# Design review: a nanobody against a Corynebacterium helix-turn-helix protein

The target is a DNA-binding helix-turn-helix protein from Corynebacterium.

Target sequence: MDEQGIIPTLSLQQRMRIAREHLGLTQAKMARQIGISRATYASTEQGVRQPRPEELATLAAVTGISQHWLETGEMEKGEQ

Starting nanobody, numbered sequentially along the chain: QVQLVESGGGLVQAGGSLRLSCAASGFTSGISRTAWFRRAPGKEREFVAAIDARSGRTFYTDSVKGRFTISRDHAKNTVSLQMNSLRPEDTAVYYCATSVNRLSYNYWGQGTRVTVSA

Modelled complex:
Amino acid sequence: MDEQGIIPTLSLQQRMRIAREHLGLTQAKMARQIGISRATYASTEQGVRQPRPEELATLAAVTGISQHWLETGEMEKGEQ
Amino acid sequence: QVQLVESGGGLVQAGGSLRLSCAASGFTSGISRTAWFRRAPGKEREFVAAIDARSGRTFYTDSVKGRFTISRDHAKNTVSLQMNSLRPEDTAVYYCATSVNRLSYNYWGQGTRVTVSA
């Protein structure tokens, strides 16, 4: 099947949610894993609060997903 | 053949120490991150610690900070988890996992059992 659609650009918040849901984690469990409150994490996924770099790095570590992809939406090809 | 093999599990009394090792072989692409997860009886698998292959930066779940240390021997392609001041709550099967090509953890070992008696 040839590609016909438009793939929308994901926001940081959408990428965070995708990473969390890929592992089947609730917001509460992800918040515990990265060391912030559930309310703080929820505000971050809603875009009310920007994640701290440390929090994003820990989320990447918990999920195994690239921190670069979380930060930028871009996939690396092995090297920068 | 890509393989992760855990070792170092066993039975230990509370307050004791164990050192787990994760040996990686058969990887042609660089490993981005190696982590330890654990599964206690009747519970879901949970994150314990990770180390980034390039930066060497480490990450720990709160319950193990100050007690567990993850480290990497790049020359031997192994990652270790030093577990000190062990508690009965640390009893679990410990799994090594790697992230390759910036995907979620896509390679997993078979696990090594750690039992901490009171």

Every structure here, and every verdict on whether a swap strengthens, weakens or maintains binding, comes from computation rather than measurement.

## CDR3 positions 102 and 103

Round 1 makes the swap R102G in the binder's CDR3 and is predicted to be helpful. The arginine lies against target S66, M75 and E76 and forms a salt bridge with E76. Glycine gives up those side-chain contacts for a backbone-to-backbone hydrogen bond with S66, perhaps because its flexibility lets the loop approach more closely. G102 is carried forward.

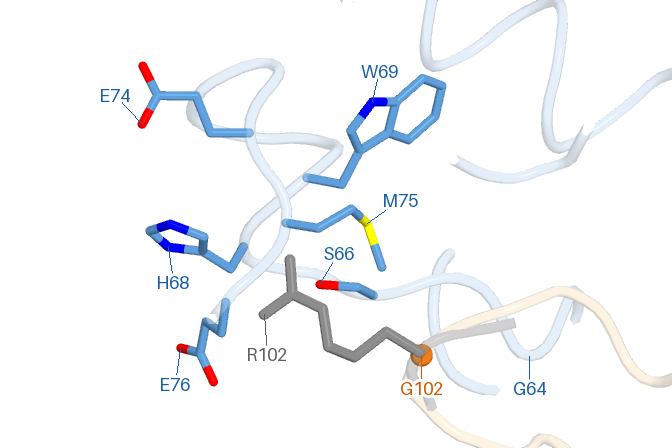
R102G near target S66, M75 and E76, with the old side chain in gray, the new residue in orange and the target's residues in blue. Throughout, dashed lines are the polar contacts of just the one model drawn; the text goes by what most predictions agree on, which may be fewer bonds.

Round 2 tries L103G next door, and the predicted effect is harmful. The leucine only grazes target G64 and I65, yet without it the pose shifts. The glycine skims target S66 and E76, and binder S104 loses both its hydrogen bond to the target T63 backbone and its contact with I65. A side chain at 103 may help shape the loop, and L103 stays.

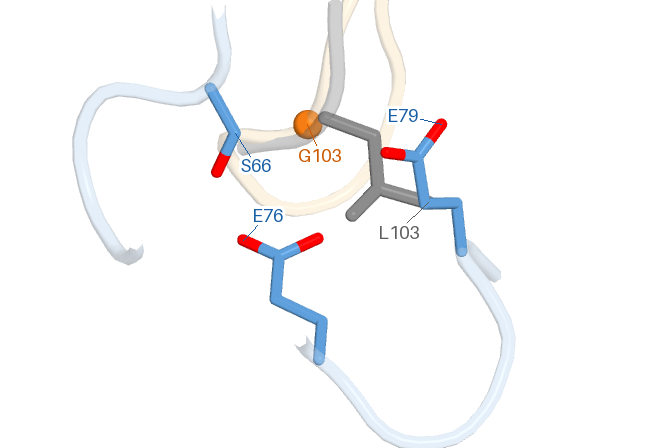
L103G with the designs superimposed, beside target S66, E76 and E79.

## CDR2 position 50 and the CDR3 loop

In round 3, A50L in CDR2 is predicted to be very harmful. The alanine makes only slight contact with target A61, and with leucine there is no reliable model of the complex. A likely reading is that the space has no room for a large side chain.

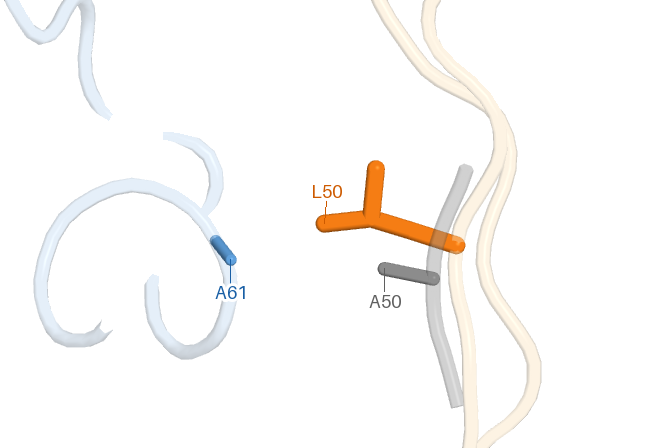
A50L opposite target A61.

Round 4 tests A50V, which is also predicted to be harmful, though less severely. Valine rests against target A61 more fully than alanine does, but more contact does not make a better design. Its branched side chain may crowd the interface. The best design so far keeps A50.

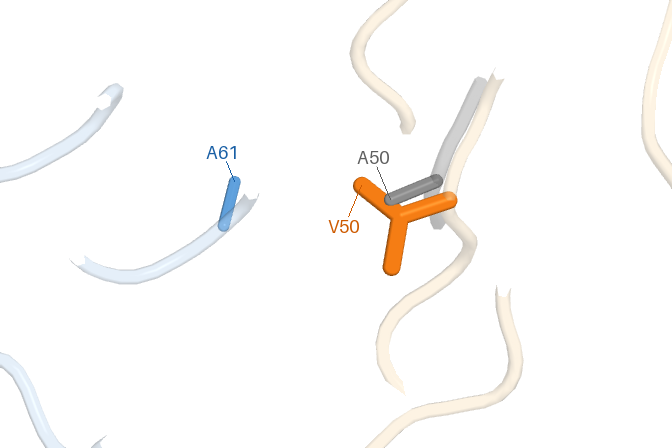
A50V and target A61.

Round 5 combines S99T, N101T and L103F in CDR3, a set predicted to be harmful. Binder S99 sits against target G64 and hydrogen-bonds to its backbone, whereas threonine loses the bond and scarcely reaches G64. Positions 101 and 103 touch the target only lightly before and after, and binder S104 loses its packing against target I65. The lost bond is a plausible cause, but the swaps cannot be separated, and none is kept.

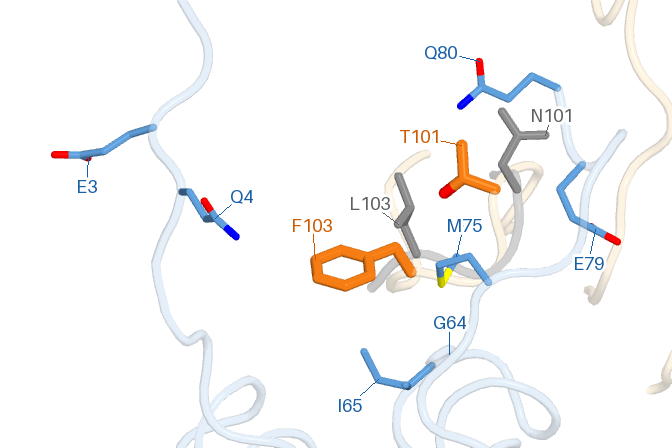
L103F and N101T, with target G64, I65, M75, E79 and Q80.

For round 6, with A50D, S99I and S104K, the prediction is very harmful. The nanobody adopts a different pose, in which D50 forms a salt bridge with target R17, I99 brushes target I18 and K104 lies on target M75. The hydrogen bonds from the old serines to the backbone of target G64 and T63 are gone. The new contacts evidently do not make up for the old arrangement, and the set is dropped.

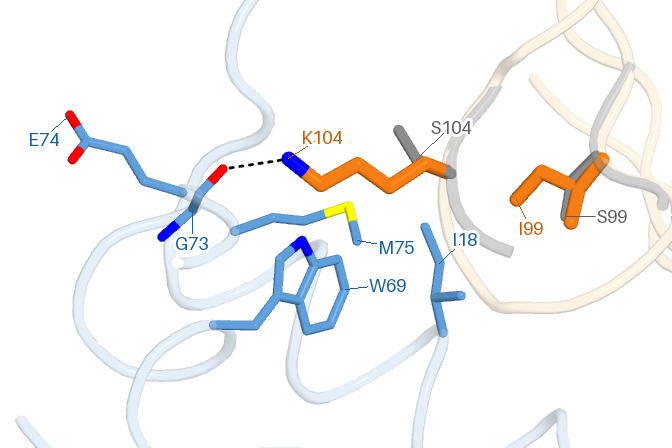
S104K and S99I with the designs superimposed, near target I18, W69 and M75.

## CDR1 and CDR3 around target G64

Round 7 brings R33L to CDR1 and is predicted to be helpful. The arginine hydrogen-bonds to the backbone of target A60 and leans on A61. Leucine instead settles against target G64, while binder S104 gains a backbone-to-backbone hydrogen bond with that same glycine. An uncharged side chain may suit this patch of small, nonpolar residues better. L33 joins G102 in the best design so far.

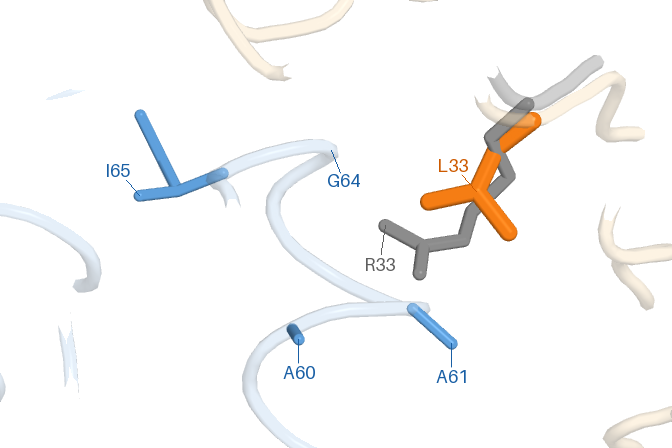
R33L beside target A60, A61, G64 and I65.

Round 8 makes L33Y, N101Y and S104G together, and the combination is predicted to be helpful. Y33 covers target A60 and A61 as well as G64. Y101 rests on target G78, where the asparagine only brushed M75. G104 keeps the backbone bond with target G64 but gives up the serine's bond to T63 and its contact with I65.

Elsewhere, binder A50 now packs against target A61, binder R54 forms a salt bridge with target E76, and binder Y105 adds a main-chain hydrogen bond with target T63. The pattern suggests a closer overall fit, although no single swap can take the credit. All three are carried forward.

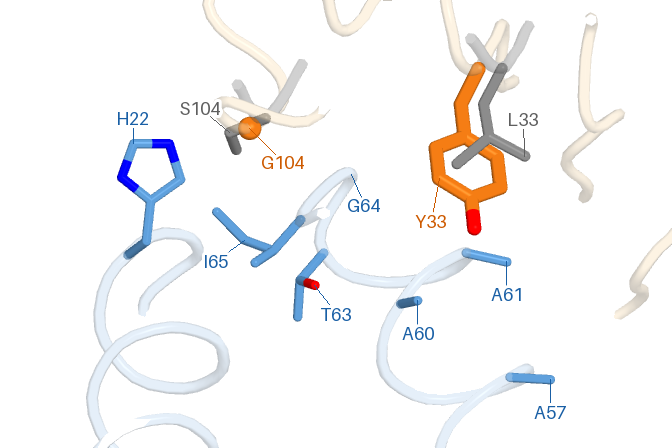
S104G and L33Y, with target H22, A60, A61, T63, G64 and I65.

## CDR1 position 29 and CDR3 position 105

S29R, in round 9, is predicted to be harmless, leaving the design about level. Neither serine nor arginine makes lasting contact with the target, which probably explains why the added charge matters so little. S29 is retained.

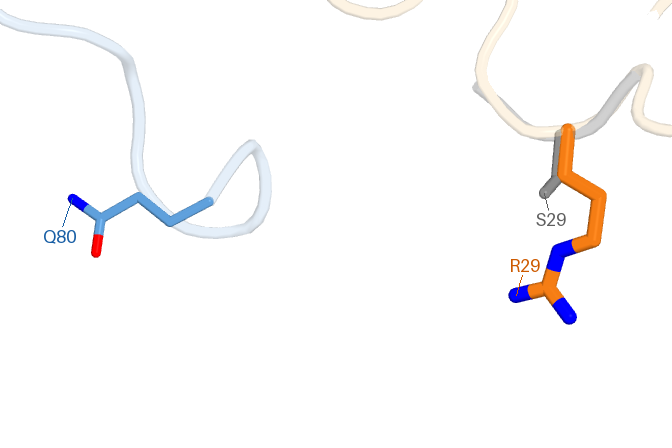
S29R and target Q80.

Round 10 makes the swap Y105L, predicted to be very harmful. The tyrosine lies along target A61, V62, T63 and G64, hydrogen-bonds to the A61 backbone, and pairs its own backbone with that of T63. With leucine, the nanobody cannot be placed with confidence. Hydrophobicity alone seems unable to replace a broad ring tipped with a hydroxyl.

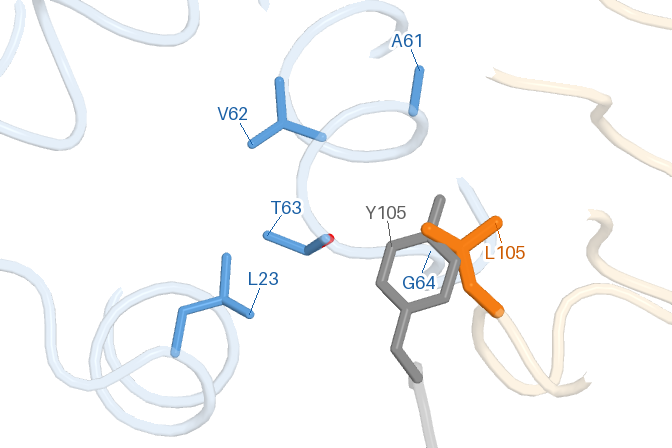
Y105L among target L23, A61, V62, T63 and G64.

Y105T follows in round 11, and it too is predicted to be very harmful, with no dependable pose. Threonine has a hydroxyl, but its short side chain probably cannot span the stretch from target A61 to G64. Y105 stays.

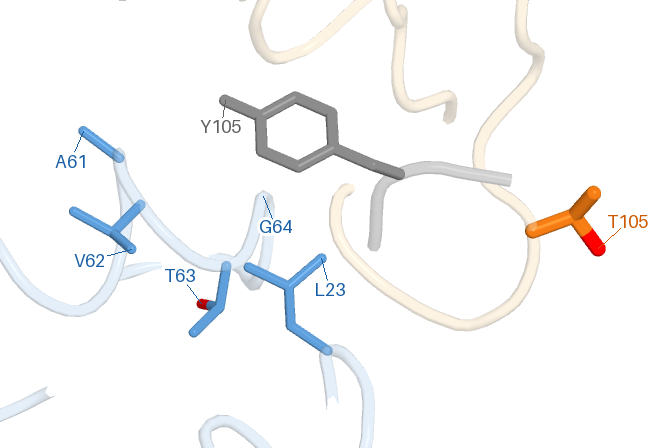
Y105T overlaid on the earlier design's pose, with target L23 and A61 through G64.

## The rim near target M75 and Q80

In round 12, the prediction for S29Y is harmless. The tyrosine just reaches target Q80, whereas the serine has no stable contact. A glancing touch at the end of the target chain appears to add little, and the swap is not adopted.

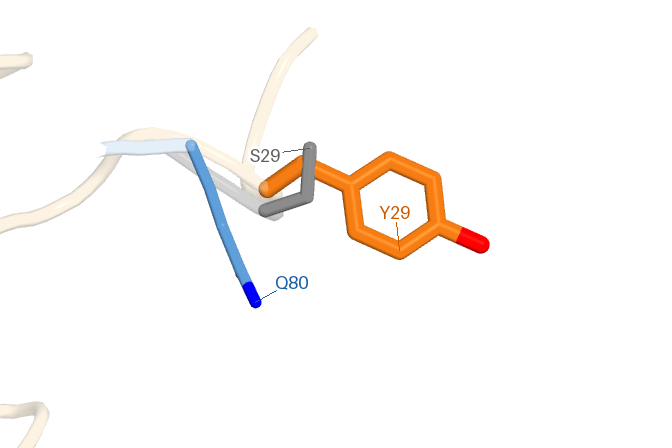
S29Y near target Q80.

Round 13 introduces S29H, G30H and L103H, which together are predicted to be harmless. H29 remains free of lasting contact, and H30 picks up a faint touch on target E79 and Q80. H103 skims target H22, G64, I65 and M75 just as the leucine does. Position 103 thus seems not to need leucine specifically, even though glycine fares poorly there. The best design so far is unchanged.

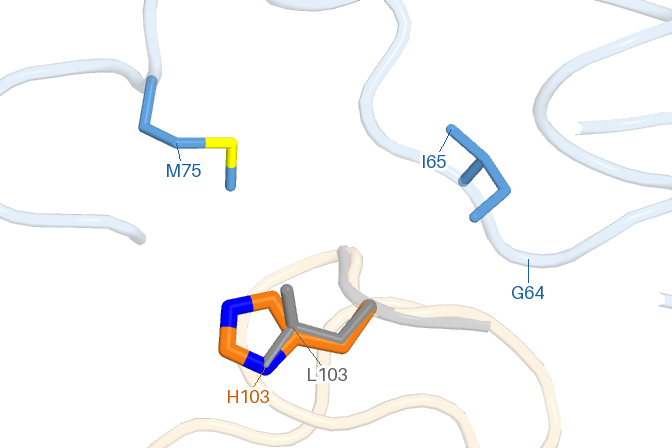
L103H beside target G64, I65 and M75.

## The target helix from A57 to A61

Round 14 combines Y33W, A50V and G102I and is predicted to be very harmful. No trustworthy pose emerges. The swaps enlarge Y33 and A50, which both sit against target A61, and replace the glycine that bonds to target S66. Crowding is a reasonable guess, but only A50V has been tried alone, on an earlier design. The set is discarded.

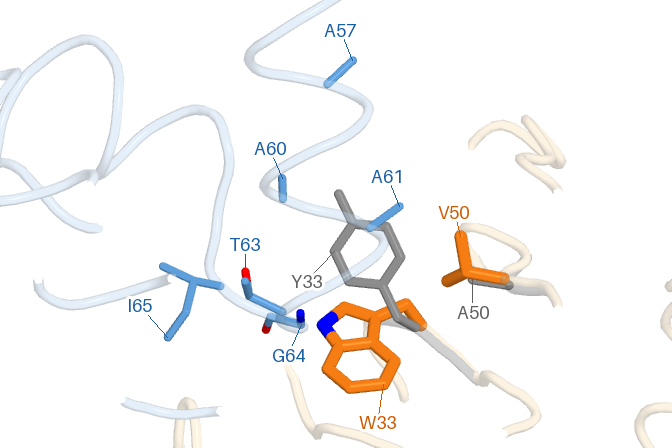
Y33W and A50V overlaid on the earlier design's pose, with target A57, A60, A61 and G64.

The CDR2 swap F59Y, in round 15, is predicted to be harmless. Either ring lies on target A57, T58 and A61, so the added hydroxyl appears to be tolerated. Binder Y105 gains a backbone hydrogen bond to target H22 without any clear benefit overall, and F59 is kept.

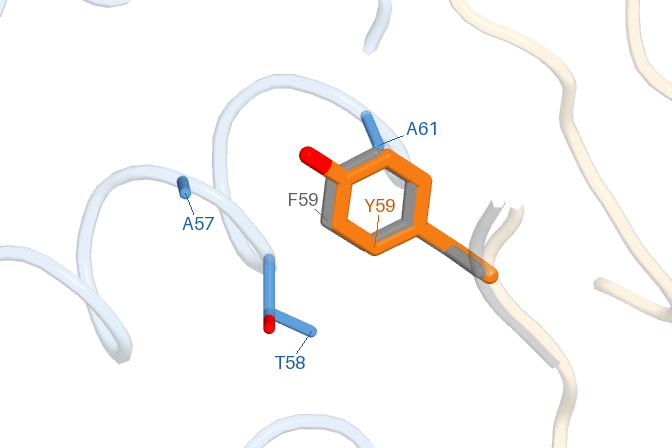
F59Y against target A57, T58 and A61.

## CDR3 beside target H22 and T63

Round 16 tries G104I, with a predicted effect that is harmful. Isoleucine nestles against target A19, H22 and I65, and binder W108 gains contact with target L23, but the backbone bond from position 104 to target G64 disappears. Both serine and glycine can make that bond, which suggests that a small residue allows a close approach worth more than the extra packing. G104 remains.

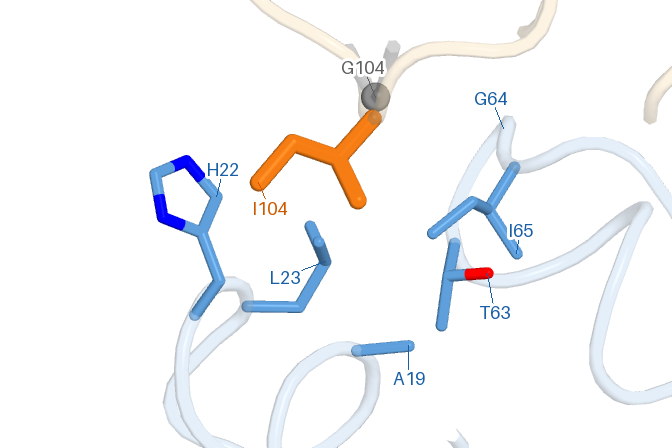
G104I among target A19, H22, L23, G64 and I65.

Taken together, S99Q, G104W and Y105M in round 17 are predicted to be very harmful. Each replaced residue hydrogen-bonds to the target backbone between A61 and G64, and the variant has no reliable placement. Losing Y105 might be enough, given rounds 10 and 11, but the share of each swap is unknown. None is carried forward.

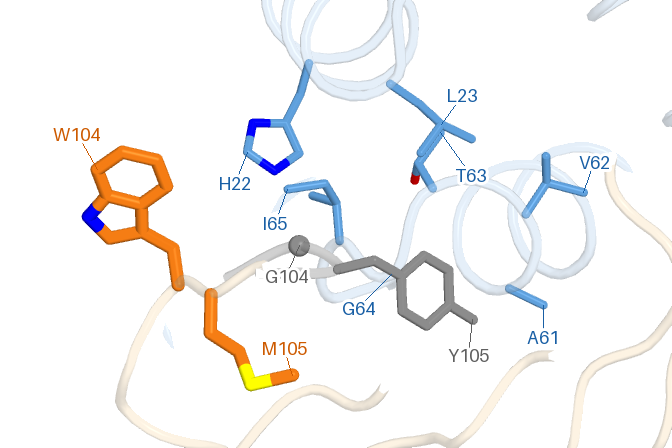
G104W and Y105M overlaid on the earlier design's pose, with target H22, L23 and A61 through I65.

Round 18 makes A50V, Y105L and N106Y, another set predicted to be very harmful. The complex cannot be modelled with confidence. A50V and Y105L each fare poorly alone, so the result says little about N106Y, which replaces a residue hydrogen-bonded to target H22. These swaps are also dropped.

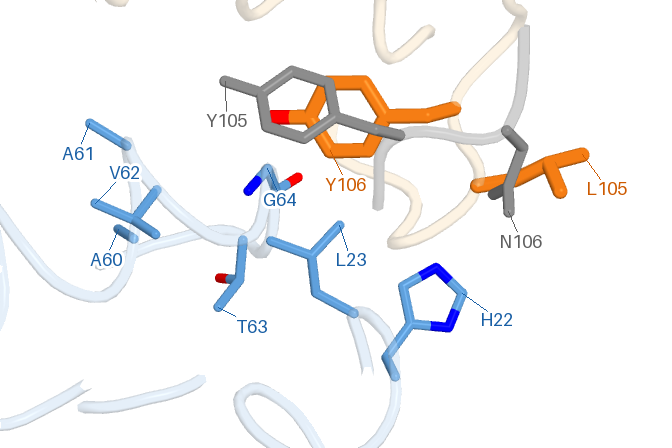
Y105L and N106Y overlaid on the earlier design's pose, with target H22, L23 and A60 through G64.

## The whole interface

The best design overall comes from round 8. It differs from the start by R33Y, N101Y, R102G and S104G, is predicted to bind far better, and has a confidently modelled interface.

Final sequence: QVQLVESGGGLVQAGGSLRLSCAASGFTSGISYTAWFRRAPGKEREFVAAIDARSGRTFYTDSVKGRFTISRDHAKNTVSLQMNSLRPEDTAVYYCATSVYGLGYNYWGQGTRVTVSA

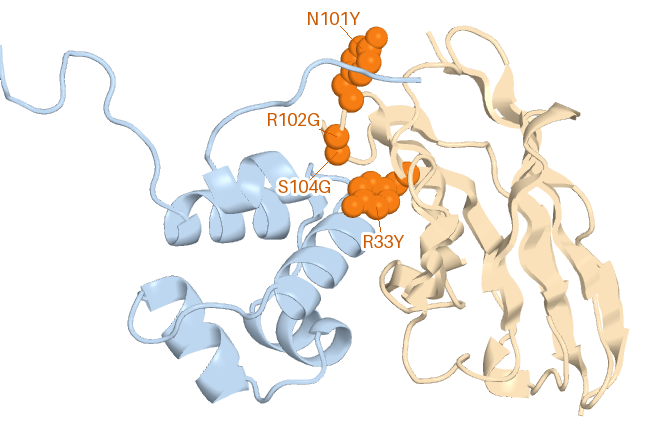
The whole final complex, with the target in pale blue, the binder in pale orange and the side chains that differ from the start as orange spheres.

The predictions favor a binder whose CDR3 lies close along the target backbone from A61 to S66. On the binder, that means tyrosine at 105 for packing and hydrogen bonding, serine at 99, and glycine at 102 and 104, although the support for S99, and for G104 over serine, comes from combined swaps. Against the target helix, they favor an uncharged residue such as tyrosine at 33, alanine at 50, and phenylalanine or tyrosine at 59.

Around this core, binder E44 and R54 form modelled salt bridges with target K29 and E76, and binder T61 and N106 hydrogen-bond to target Q33 and H22. Binder F37 rests on target L23, F47 on target Q33 and V62, and Y101 on target G78. None of these outer positions is tested alone. Binder position 29 tolerates every swap tried and gains nothing from them.

The predictions argue against enlarging binder position 50, putting bulk at 104, cutting 103 back to glycine or replacing Y105 with a nonaromatic residue. On this target, they tend to reward a close backbone fit over additional side-chain contact.